Fitting an antibody to a helical patch on a Zunongwangia nucleotidyltransferase

How does a binder cover exposed hydrophobic side chains when acidic and basic ones lie all around them? That is the problem posed by this helical site on a nucleotidyltransferase from Zunongwangia. The binder is an antibody Fv with a heavy chain (HC) and a light chain (LC), each numbered sequentially. Every structure and binding effect described here is computed, not measured.

Target sequence: MNRLILRHFEVLEQFISDFKRAEALLLIAVGKRQRDKAEYKMDLVIFNFEIYTSKYPEIYNFFLGKFQDEFKKREEWDRLRSRENFVPYLKNLMNSVGMQNA

Starting design: VH: EVQLVQSGAEVKKPGSSVKVSCKASGGTFSYLVLSWVRQAPGQGLEWMGGINPVLGTTNYAQKFQGRVTITADESTSTAYMELSSLRSEDTAVYYCARGIDAGGYSFKSWGQGTLVTVSS VL: NFMLTQPHSVSESPGKTVTISCTRSSGNDNVRLFYWYQQRPGSAPTTVIYRNKKRPSGVPDRFSGSIDSSSNSASLTISGLKTEDEADYYCQSFDLSLKVAVFGGGTKLTVL

Co-folded model of the target and the binder:
């Protein structure tokens, strides 16, 4: 596996961990203020992911080539980087690159 | 749907201050990241600064640092922008805008604008 | 701070396609997220493209955004031009190290 891709995998796993931590805050939230705070933190993780991938287009280039048909569907599903789909989306991207390089 | 309604037009003298309000409805105000953007007559859009109540941060464009103060009052769901030491070149329409991303440096919803005229 | 450079004006006939460019000068980071706003005369801006190519609800699919992955540039493409598209168009990006948002100078679109 490319050393650059391995470094990106470590960062992507950190995004998953950070999202799950914010999601856990939602689980224990009491009242609207705490729920909105947890949801804001999840949205912030997604936003930081978009920034990260915008700085390192090689991540998108590796994934776009593999998922060209999937991206055509996913333009209708811009929500795939939504709260409910973010972790499955990242795991799917990482698995497809891992399978290709294994 | 978040809606942003701003205070009415103002006429000010040079050297004075103006405080423009922006009342938000349709969301949880504590988690709305809000910015102020101005537009002088015939000119483009200029970002002035913003407030992120979740992070407890306020950021200002360097050009306005020291003259602009952005605050928020959760109890009234209202944000404020105060610009001091007004000059004629501060004549502009002042917009509040709600962030489209959690970071708050890009915009989804815009207020109707508030004309501030600075004249002697 | 970085700058965003747009053409001052563009024009095209109804039914045709126009592309408005936006080029970011160098800055303190390499964030490649671009946003596009439409402003009709006498009105507040409205968002037509966010995060490079996404459309908010209610924006027609004839509006599309793109970026050049090898450069610091973005484009707004409007196909099937209508007279109602006549407006000023602003690109926008941000610098997270400086914690600022930056607008382009704007492009006046005339539909002739």
């Amino acid at each position: 596996m490319n050393r650059l891709i391995l470094r990106h995998f470590e960062v992507l796993e950190q995004f998953i961990s950070d999202f799950k931590r914010a999601e856990a805050l939602l689980l224990i939230a009491v009242g609207k203020r705490q729920r909105d705070k947890a949801e804001y933190k999840m949205d912030l993780v997604i936003f930081n992911f978009e920034i990260y991938t915008s700085k390192y287009p090689e991540i998108y280039n590796f994934f776009l080539g593999k998922f060209q048909d999937e991206f055509k569907k996913r333009e209708e599903w811009d929500r795939l980087r939504s709260r409910e789909n973010f972790v499955p989306y990242l795991k799917n991207l990482m698995n497809s690159v891992g399978m290709q390089n294994a | 749907e978040v809606q942003l309604v701003q205070s009415g037009a103002e006429v000010k003298k040079p050297g004075s201050s103006v405080k423009v309000s922006c009342k938000a409805s349709g969301g949880t105000f504590s988690y709305l990241v809000l910015s102020w953007v101005r537009q002088a007559p015939g000119q483009g859009l200029e970002w002035m600064g913003g407030i992120n109540p979740v992070l407890g941060t306020t950021n200002y464009a360097q050009k306005f640092q020291g003259r602009v103060t952005i605050t928020a009052d959760e109890s009234t769901s209202t944000a404020y922008m105060e610009l001091s030491s007004l000059r004629s070149e501060d004549t502009a329409v002042y917009y509040c805008a709600r962030g489209i991303d959690a970071g708050g440096y890009s915009f989804k919803s815009w207020g109707q604008g508030t004309l501030v005229t600075v004249s002697s | 701070n970085f700058m965003l450079t747009q053409p001052h004006s563009v024009s095209e006939s109804p039914g045709k396609t126009v592309t408005i460019s936006c080029t970011r000068s160098s800055g303190n980071d390499n964030v490649r997220l671009f946003y596009w706003y439409q402003q009709r005369p006498g009105s507040a801006p409205t968002t037509v493209i966010y995060r490079n190519k996404k459309r908010p609800s209610g924006v027609p699919d004839r509006f599309s955004g793109s970026i050049d992955s090898s450069s610091n540039s973005a484009s707004l493409t409007i196909s099937g031009l209508k007279t109602e598209d006549e407006a000023d168009y602003y690109c926008q990006s941000f610098d997270l190290s400086l914690k600022v948002a930056v607008f382009g100078g704007g492009t006046k679109l005339t539909v002739l």

Each round mutates the baseline, the best design so far, beginning with the starting design.

Q: Round 1 makes HC D101L in CDR-H3, where the aspartate rests against target Phe47. Which bin does the prediction fall in: stronger binder, weaker binder or no change?

A: Weaker binder, as modelled, so the baseline stays. No reliable pose emerges. Leucine seems a natural partner for phenylalanine, and the contacts do not explain the loss; perhaps the aspartate supports the loop's shape.

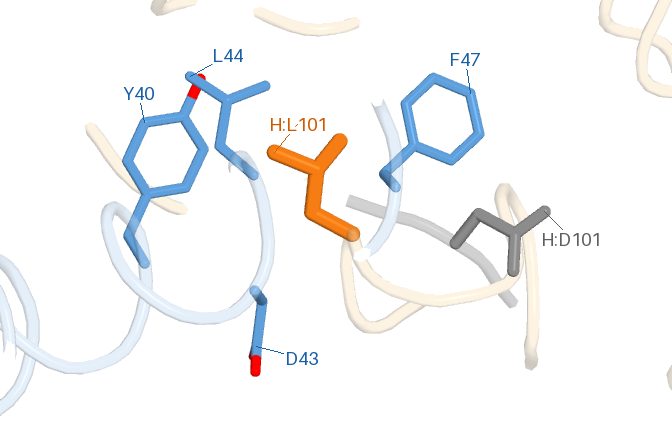
HC D101L is shown near target Tyr40, Asp43, Leu44 and Phe47, with the old side chain gray, the new one orange and target residues blue. Here and below, any dashes link polar atoms that lie close in one sampled model; the text counts only contacts that most of the models share.

Q: Round 2 makes HC T28N in CDR-H1, where the threonine touches and hydrogen-bonds to target Asp36. Is this variant predicted to outperform the baseline?

A: No, predicted performance is on par, and the mutation is not kept. Asparagine retains the hydrogen bond without the packing, suggesting that either small polar residue serves.

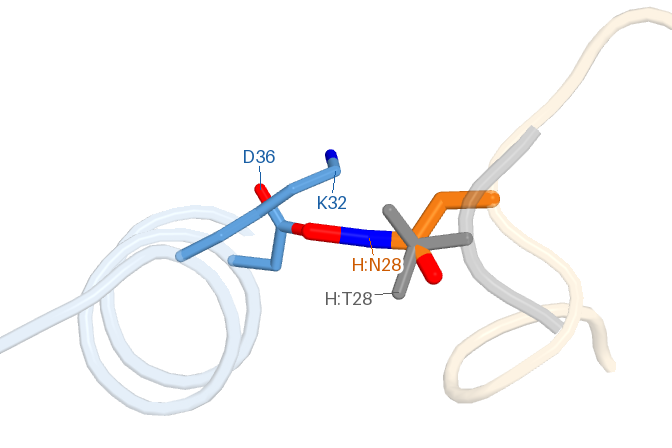
HC T28N is shown beside target Lys32 and Asp36.

Q: Round 3 combines HC V54I, LC N30D and LC R51F. The CDR-H2 valine lies against target Tyr40, the CDR-L1 asparagine grazes target Ser54 and Lys55, and the CDR-L2 arginine meets target Glu50. Is the variant a stronger predicted binder?

A: No, it is predicted to be weaker and is dropped. Its placement is uncertain. Losing a positive charge beside target Glu50 could hurt, but no single mutation can be blamed.

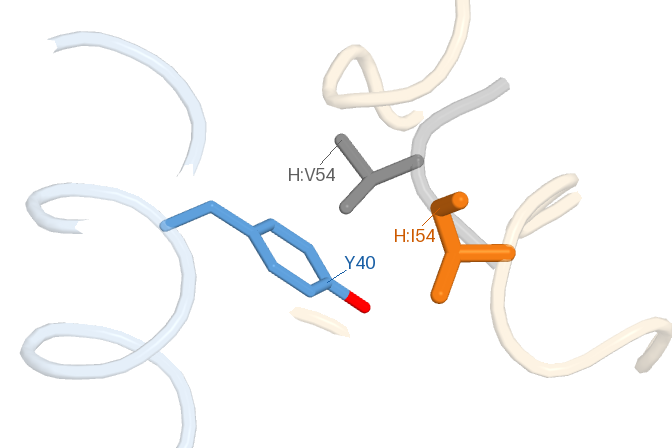
HC V54I is shown beside target Tyr40.

Q: HC Ala102 in CDR-H3 nestles among target Tyr40, Asp43 and Leu44, its backbone hydrogen-bonded to that tyrosine. Were the binder to carry HC A102Y in round 4, how would it fare?

A: Worse than the baseline, by prediction, so alanine stays. No convincing bound arrangement appears. A methyl group probably lets the loop approach the helix more closely than an aromatic ring can.

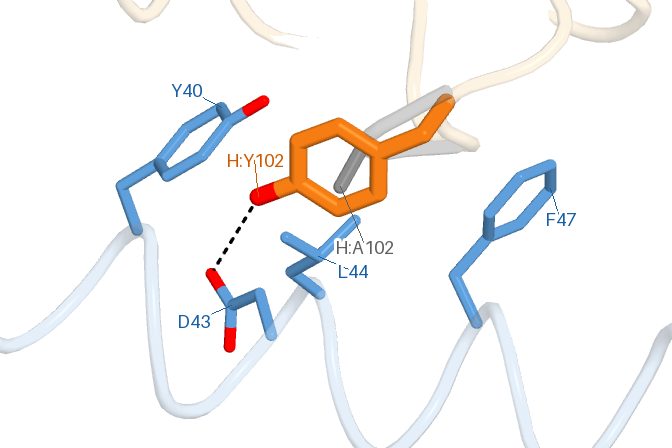
HC A102Y is shown with target Tyr40, Asp43, Leu44 and Phe47.

Q: Round 5 introduces HC Y31Q, HC A102K and LC L96K. The CDR-H1 tyrosine lies across target Arg33, Asp36, Lys37 and Tyr40, the alanine sits as before, and the CDR-L3 leucine touches target Ile51. What happens to binding?

A: Predicted binding decreases, and the set is discarded. There is no dependable pose to inspect. Placing lysines at largely hydrophobic contacts plausibly carries a desolvation cost, though the three effects cannot be separated.

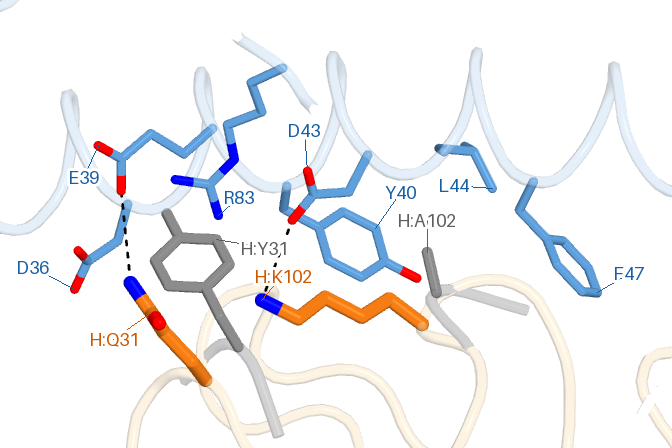
HC A102K and Y31Q are shown with target residues including Asp36, Tyr40, Asp43 and Leu44.

Q: Round 6 makes HC G103I in CDR-H3, where the glycine only brushes target Phe47. Does it sort as stronger, weaker or unchanged?

A: Far weaker in the prediction, so glycine stays. The variant cannot be placed with confidence. A branched side chain may crowd the target, or the loop may need backbone angles that glycine adopts most easily.

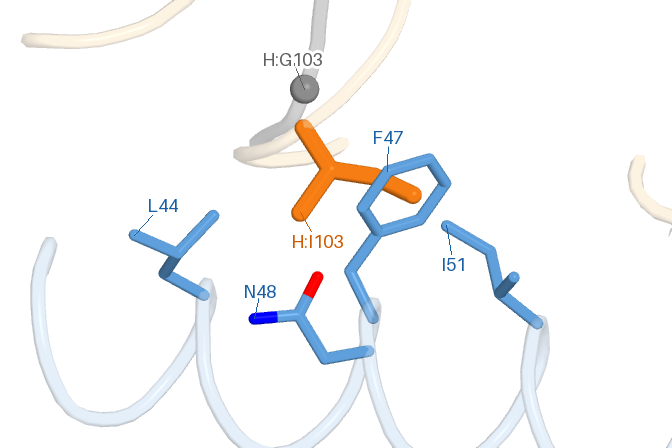
HC G103I is laid onto the earlier design's pose, near target Leu44, Phe47, Asn48 and Ile51.

Q: Round 7 combines HC S30R, LC N30D and LC P56L. The CDR-H1 serine hydrogen-bonds to target Arg33, the asparagine grazes target Ser54 and Lys55, and the CDR-L2 proline has no lasting contact. Is it fair to expect this variant to beat the baseline?

A: No, it is computed to be on par and is not kept. The pose shifts: the LC Asp30 backbone bonds to target Arg74, while the new arginine and leucine find no steady partner. HC Ala102 trades target Tyr40 for Phe47, and HC Glu74 loses its salt bridge to target Arg33. Gains and losses may cancel.

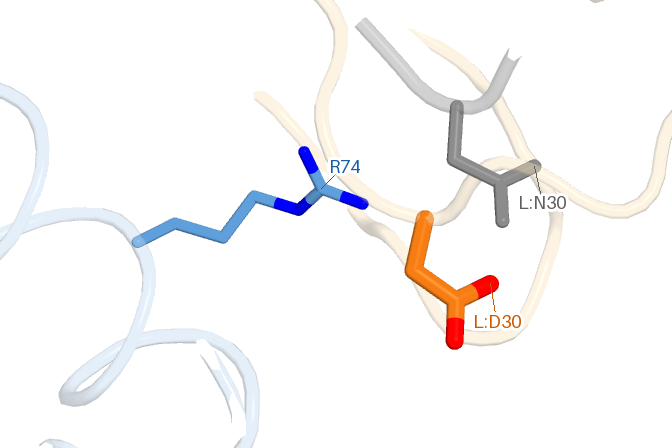
LC N30D is shown near target Arg74, with the old binder laid onto the new pose.

Q: Round 8 makes HC V54L, lengthening a side chain that rests on target Tyr40. Is this a stronger predicted binder?

A: No, predicted binding is about equivalent, and valine stays. Leucine still meets target Tyr40, but the binder shifts. LC Leu96 gains target Phe47, while HC Ala102 loses target Tyr40 and Asp43. A slightly larger aliphatic group seems tolerable.

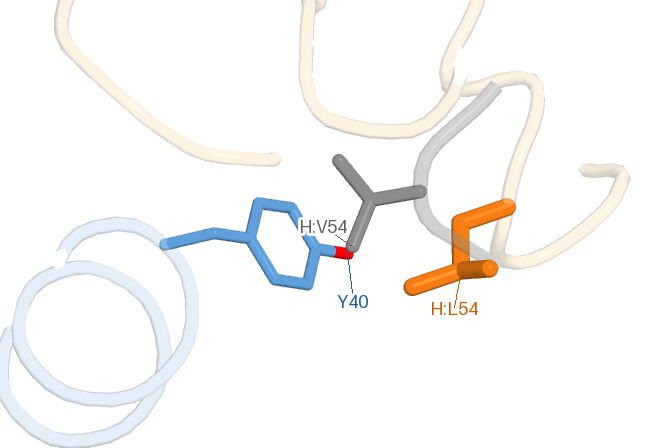
HC V54L is shown beside target Tyr40.

Q: LC Lys54 in CDR-L2 forms a salt bridge with target Glu50, touches target Asp78 and lies near target Arg81. With LC K54G in round 9, how would the binder fare?

A: It is predicted to fare better and becomes the baseline. Glycine makes no lasting contact, but HC Tyr31 now hydrogen-bonds to target Asp43, LC Asn52 bonds to target Tyr60, and LC Lys53 reaches target Leu64. Removing bulk and repulsion near the target arginine may outweigh the lost salt bridge.

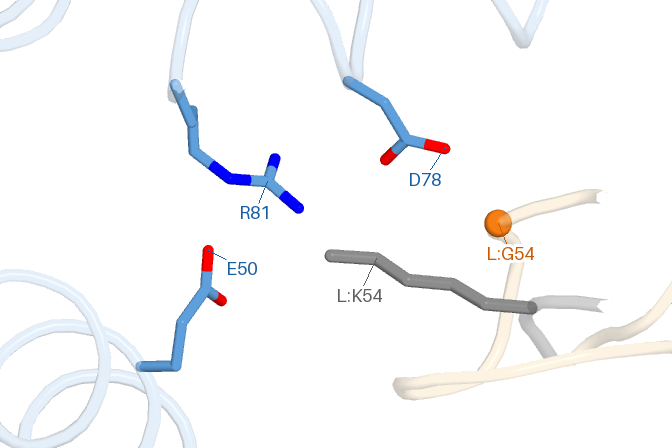
LC K54G is shown with target Glu50, Asp78 and Arg81.

Q: Round 10 introduces HC Y31A, removing a side chain that covers target Asp36 and Tyr40 and bonds to target Asp43. What happens to binding?

A: Predicted binding stays about level, and tyrosine is retained. Alanine scarcely reaches target Tyr40, while HC Val54 picks up target Asp36. Despite its broad contacts, the ring appears dispensable.

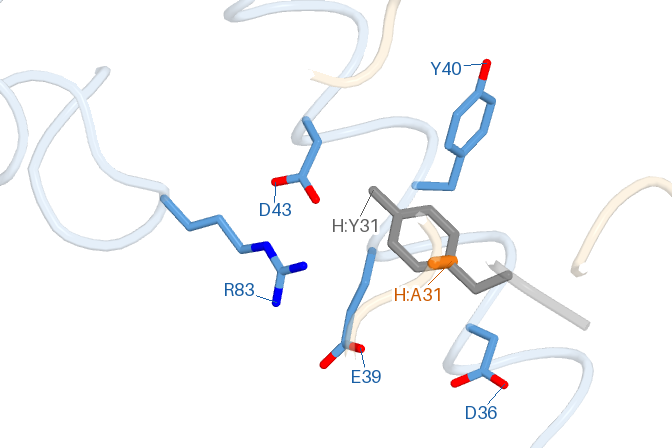
HC Y31A is shown with target Asp36, Glu39, Tyr40, Asp43 and Arg83.

Q: Round 11 combines HC Y31N, A102R and G103L. The tyrosine contacts target Asp36, Tyr40 and Asp43, the alanine meets target Tyr40, Asp43 and Leu44, and the glycine skims target Phe47. Which bin fits: stronger, weaker or unchanged?

A: Far weaker, as computed, and nothing carries forward. No trustworthy pose results. Crowding in CDR-H3 would agree with rounds 4 and 6, although this combination isolates no cause.

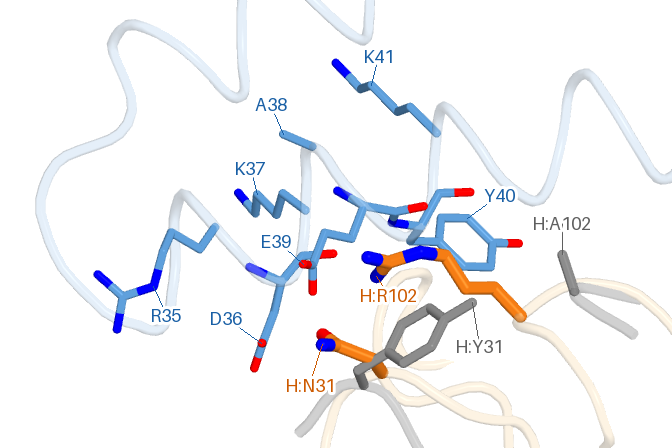
HC A102R and Y31N are laid onto the earlier design's pose, beside target residues Arg35 through Lys41.

Q: Round 12 makes LC K53I in CDR-L2, where the lysine leans on target Leu64. Is the variant expected to outperform the baseline?

A: Yes, it does in the prediction, and it becomes the baseline. Isoleucine keeps the contact, although the links from HC Tyr31 to target Asp43 and from HC Glu74 to target Arg33 disappear. An uncharged residue probably suits this hydrophobic patch, flanked by target arginines, better than lysine.

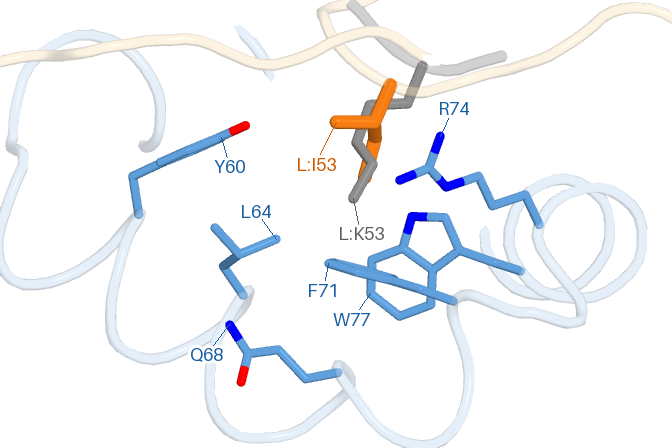
LC K53I is shown with target residues including Tyr60, Leu64, Phe71 and Arg74.

Q: Round 13 combines HC G99A, LC N30D and LC I53N. The CDR-H3 glycine has no steady contact, the asparagine grazes target Ser54 and Lys55, and the isoleucine touches target Leu64. Is this a stronger predicted binder?

A: Yes, it is modelled as stronger, and all three mutations enter the baseline. LC Asn53 hydrogen-bonds to target Arg81, LC Asp30 settles against target Lys55, and HC Ala99 has no steady partner. HC Ser30 bonds to target Glu39, and HC Tyr31 and Ala102 regain their bonds to target Asp43 and Tyr40, though some other contacts lapse. Better matching to the target's basic residues may help, but no mutation earns sole credit.

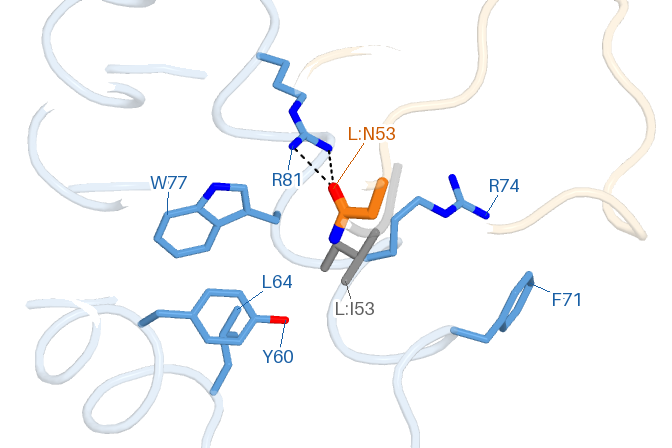
LC I53N is shown with target residues including Tyr60, Leu64, Arg74 and Arg81.

Q: LC Arg32 in CDR-L1 makes a backbone hydrogen bond to target Ser54. Were the binder to carry LC R32H in round 14, how would it compare?

A: It is predicted to do worse, so arginine stays. Histidine lies against target Ser54 and Lys55 without that bond, and LC Leu96 loses target Ile51. The swap may disturb how the light-chain loops sit.

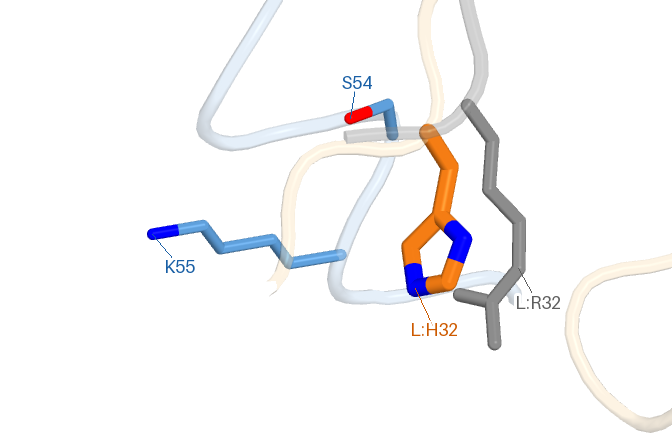
LC R32H is shown beside target Ser54 and Lys55.

Q: Round 15 introduces HC V54Y, where valine now touches target Lys37 and Tyr40. What happens to binding?

A: Predicted binding falls sharply, and valine stays. Tyrosine meets the same residues, but the pose shifts. HC Thr28 gains bonds to target Asp36, while HC Ser30 and Tyr31 lose theirs to target Glu39 and Asp43. The ring is probably too large for a spot that tolerates leucine.

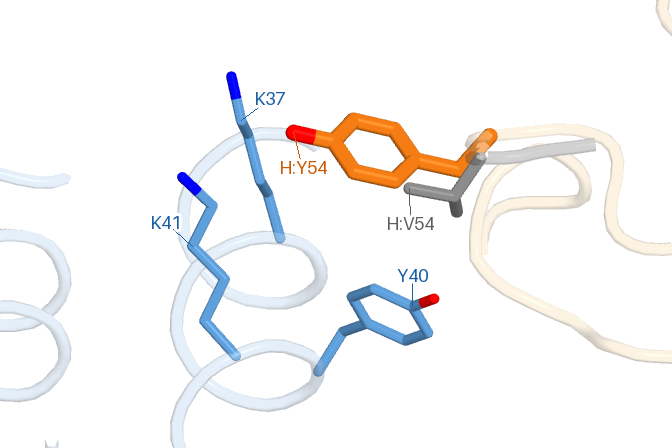
HC V54Y is shown near target Lys37, Tyr40 and Lys41, with the old binder laid onto the new pose.

The best design comes from round 13 and carries HC G99A with LC N30D, K53N and K54G. It is predicted to bind far better than the start, with moderate confidence in its modelled interface.

Final design: VH: EVQLVQSGAEVKKPGSSVKVSCKASGGTFSYLVLSWVRQAPGQGLEWMGGINPVLGTTNYAQKFQGRVTITADESTSTAYMELSSLRSEDTAVYYCARAIDAGGYSFKSWGQGTLVTVSS VL: NFMLTQPHSVSESPGKTVTISCTRSSGNDDVRLFYWYQQRPGSAPTTVIYRNNGRPSGVPDRFSGSIDSSSNSASLTISGLKTEDEADYYCQSFDLSLKVAVFGGGTKLTVL

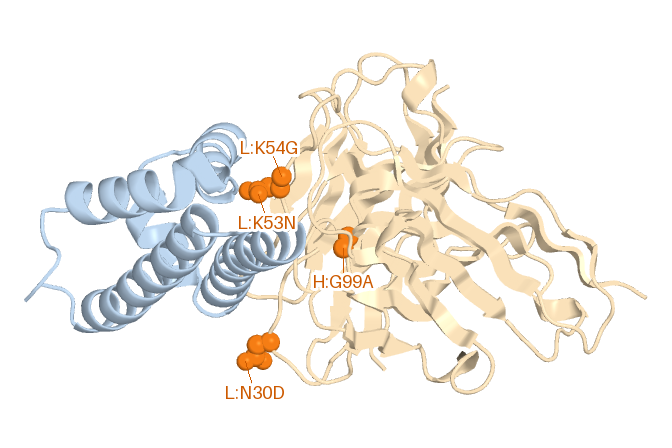
The whole final complex is shown with the target pale blue, the binder pale orange and side chains that differ from the start as orange spheres.

What does this target want? The predictions favor a close fit along target Tyr40, Leu44 and Phe47: small residues at HC 102 and 103, aspartate retained at HC 101, and a modest aliphatic side chain at HC 54. Hydrophobic LC Leu33, Phe94 and Leu96 cover target Ile51, while LC Arg32 holds target Ser54 and LC Arg51 pairs with target Glu50. HC 28 and 31 appear more forgiving.

Near target Arg74 and Arg81, the predictions favor uncharged residues over lysine: glycine at LC 54, and isoleucine or asparagine at LC 53. They disfavor bulk at HC 102 and 103, tyrosine at HC 54 and histidine at LC 32.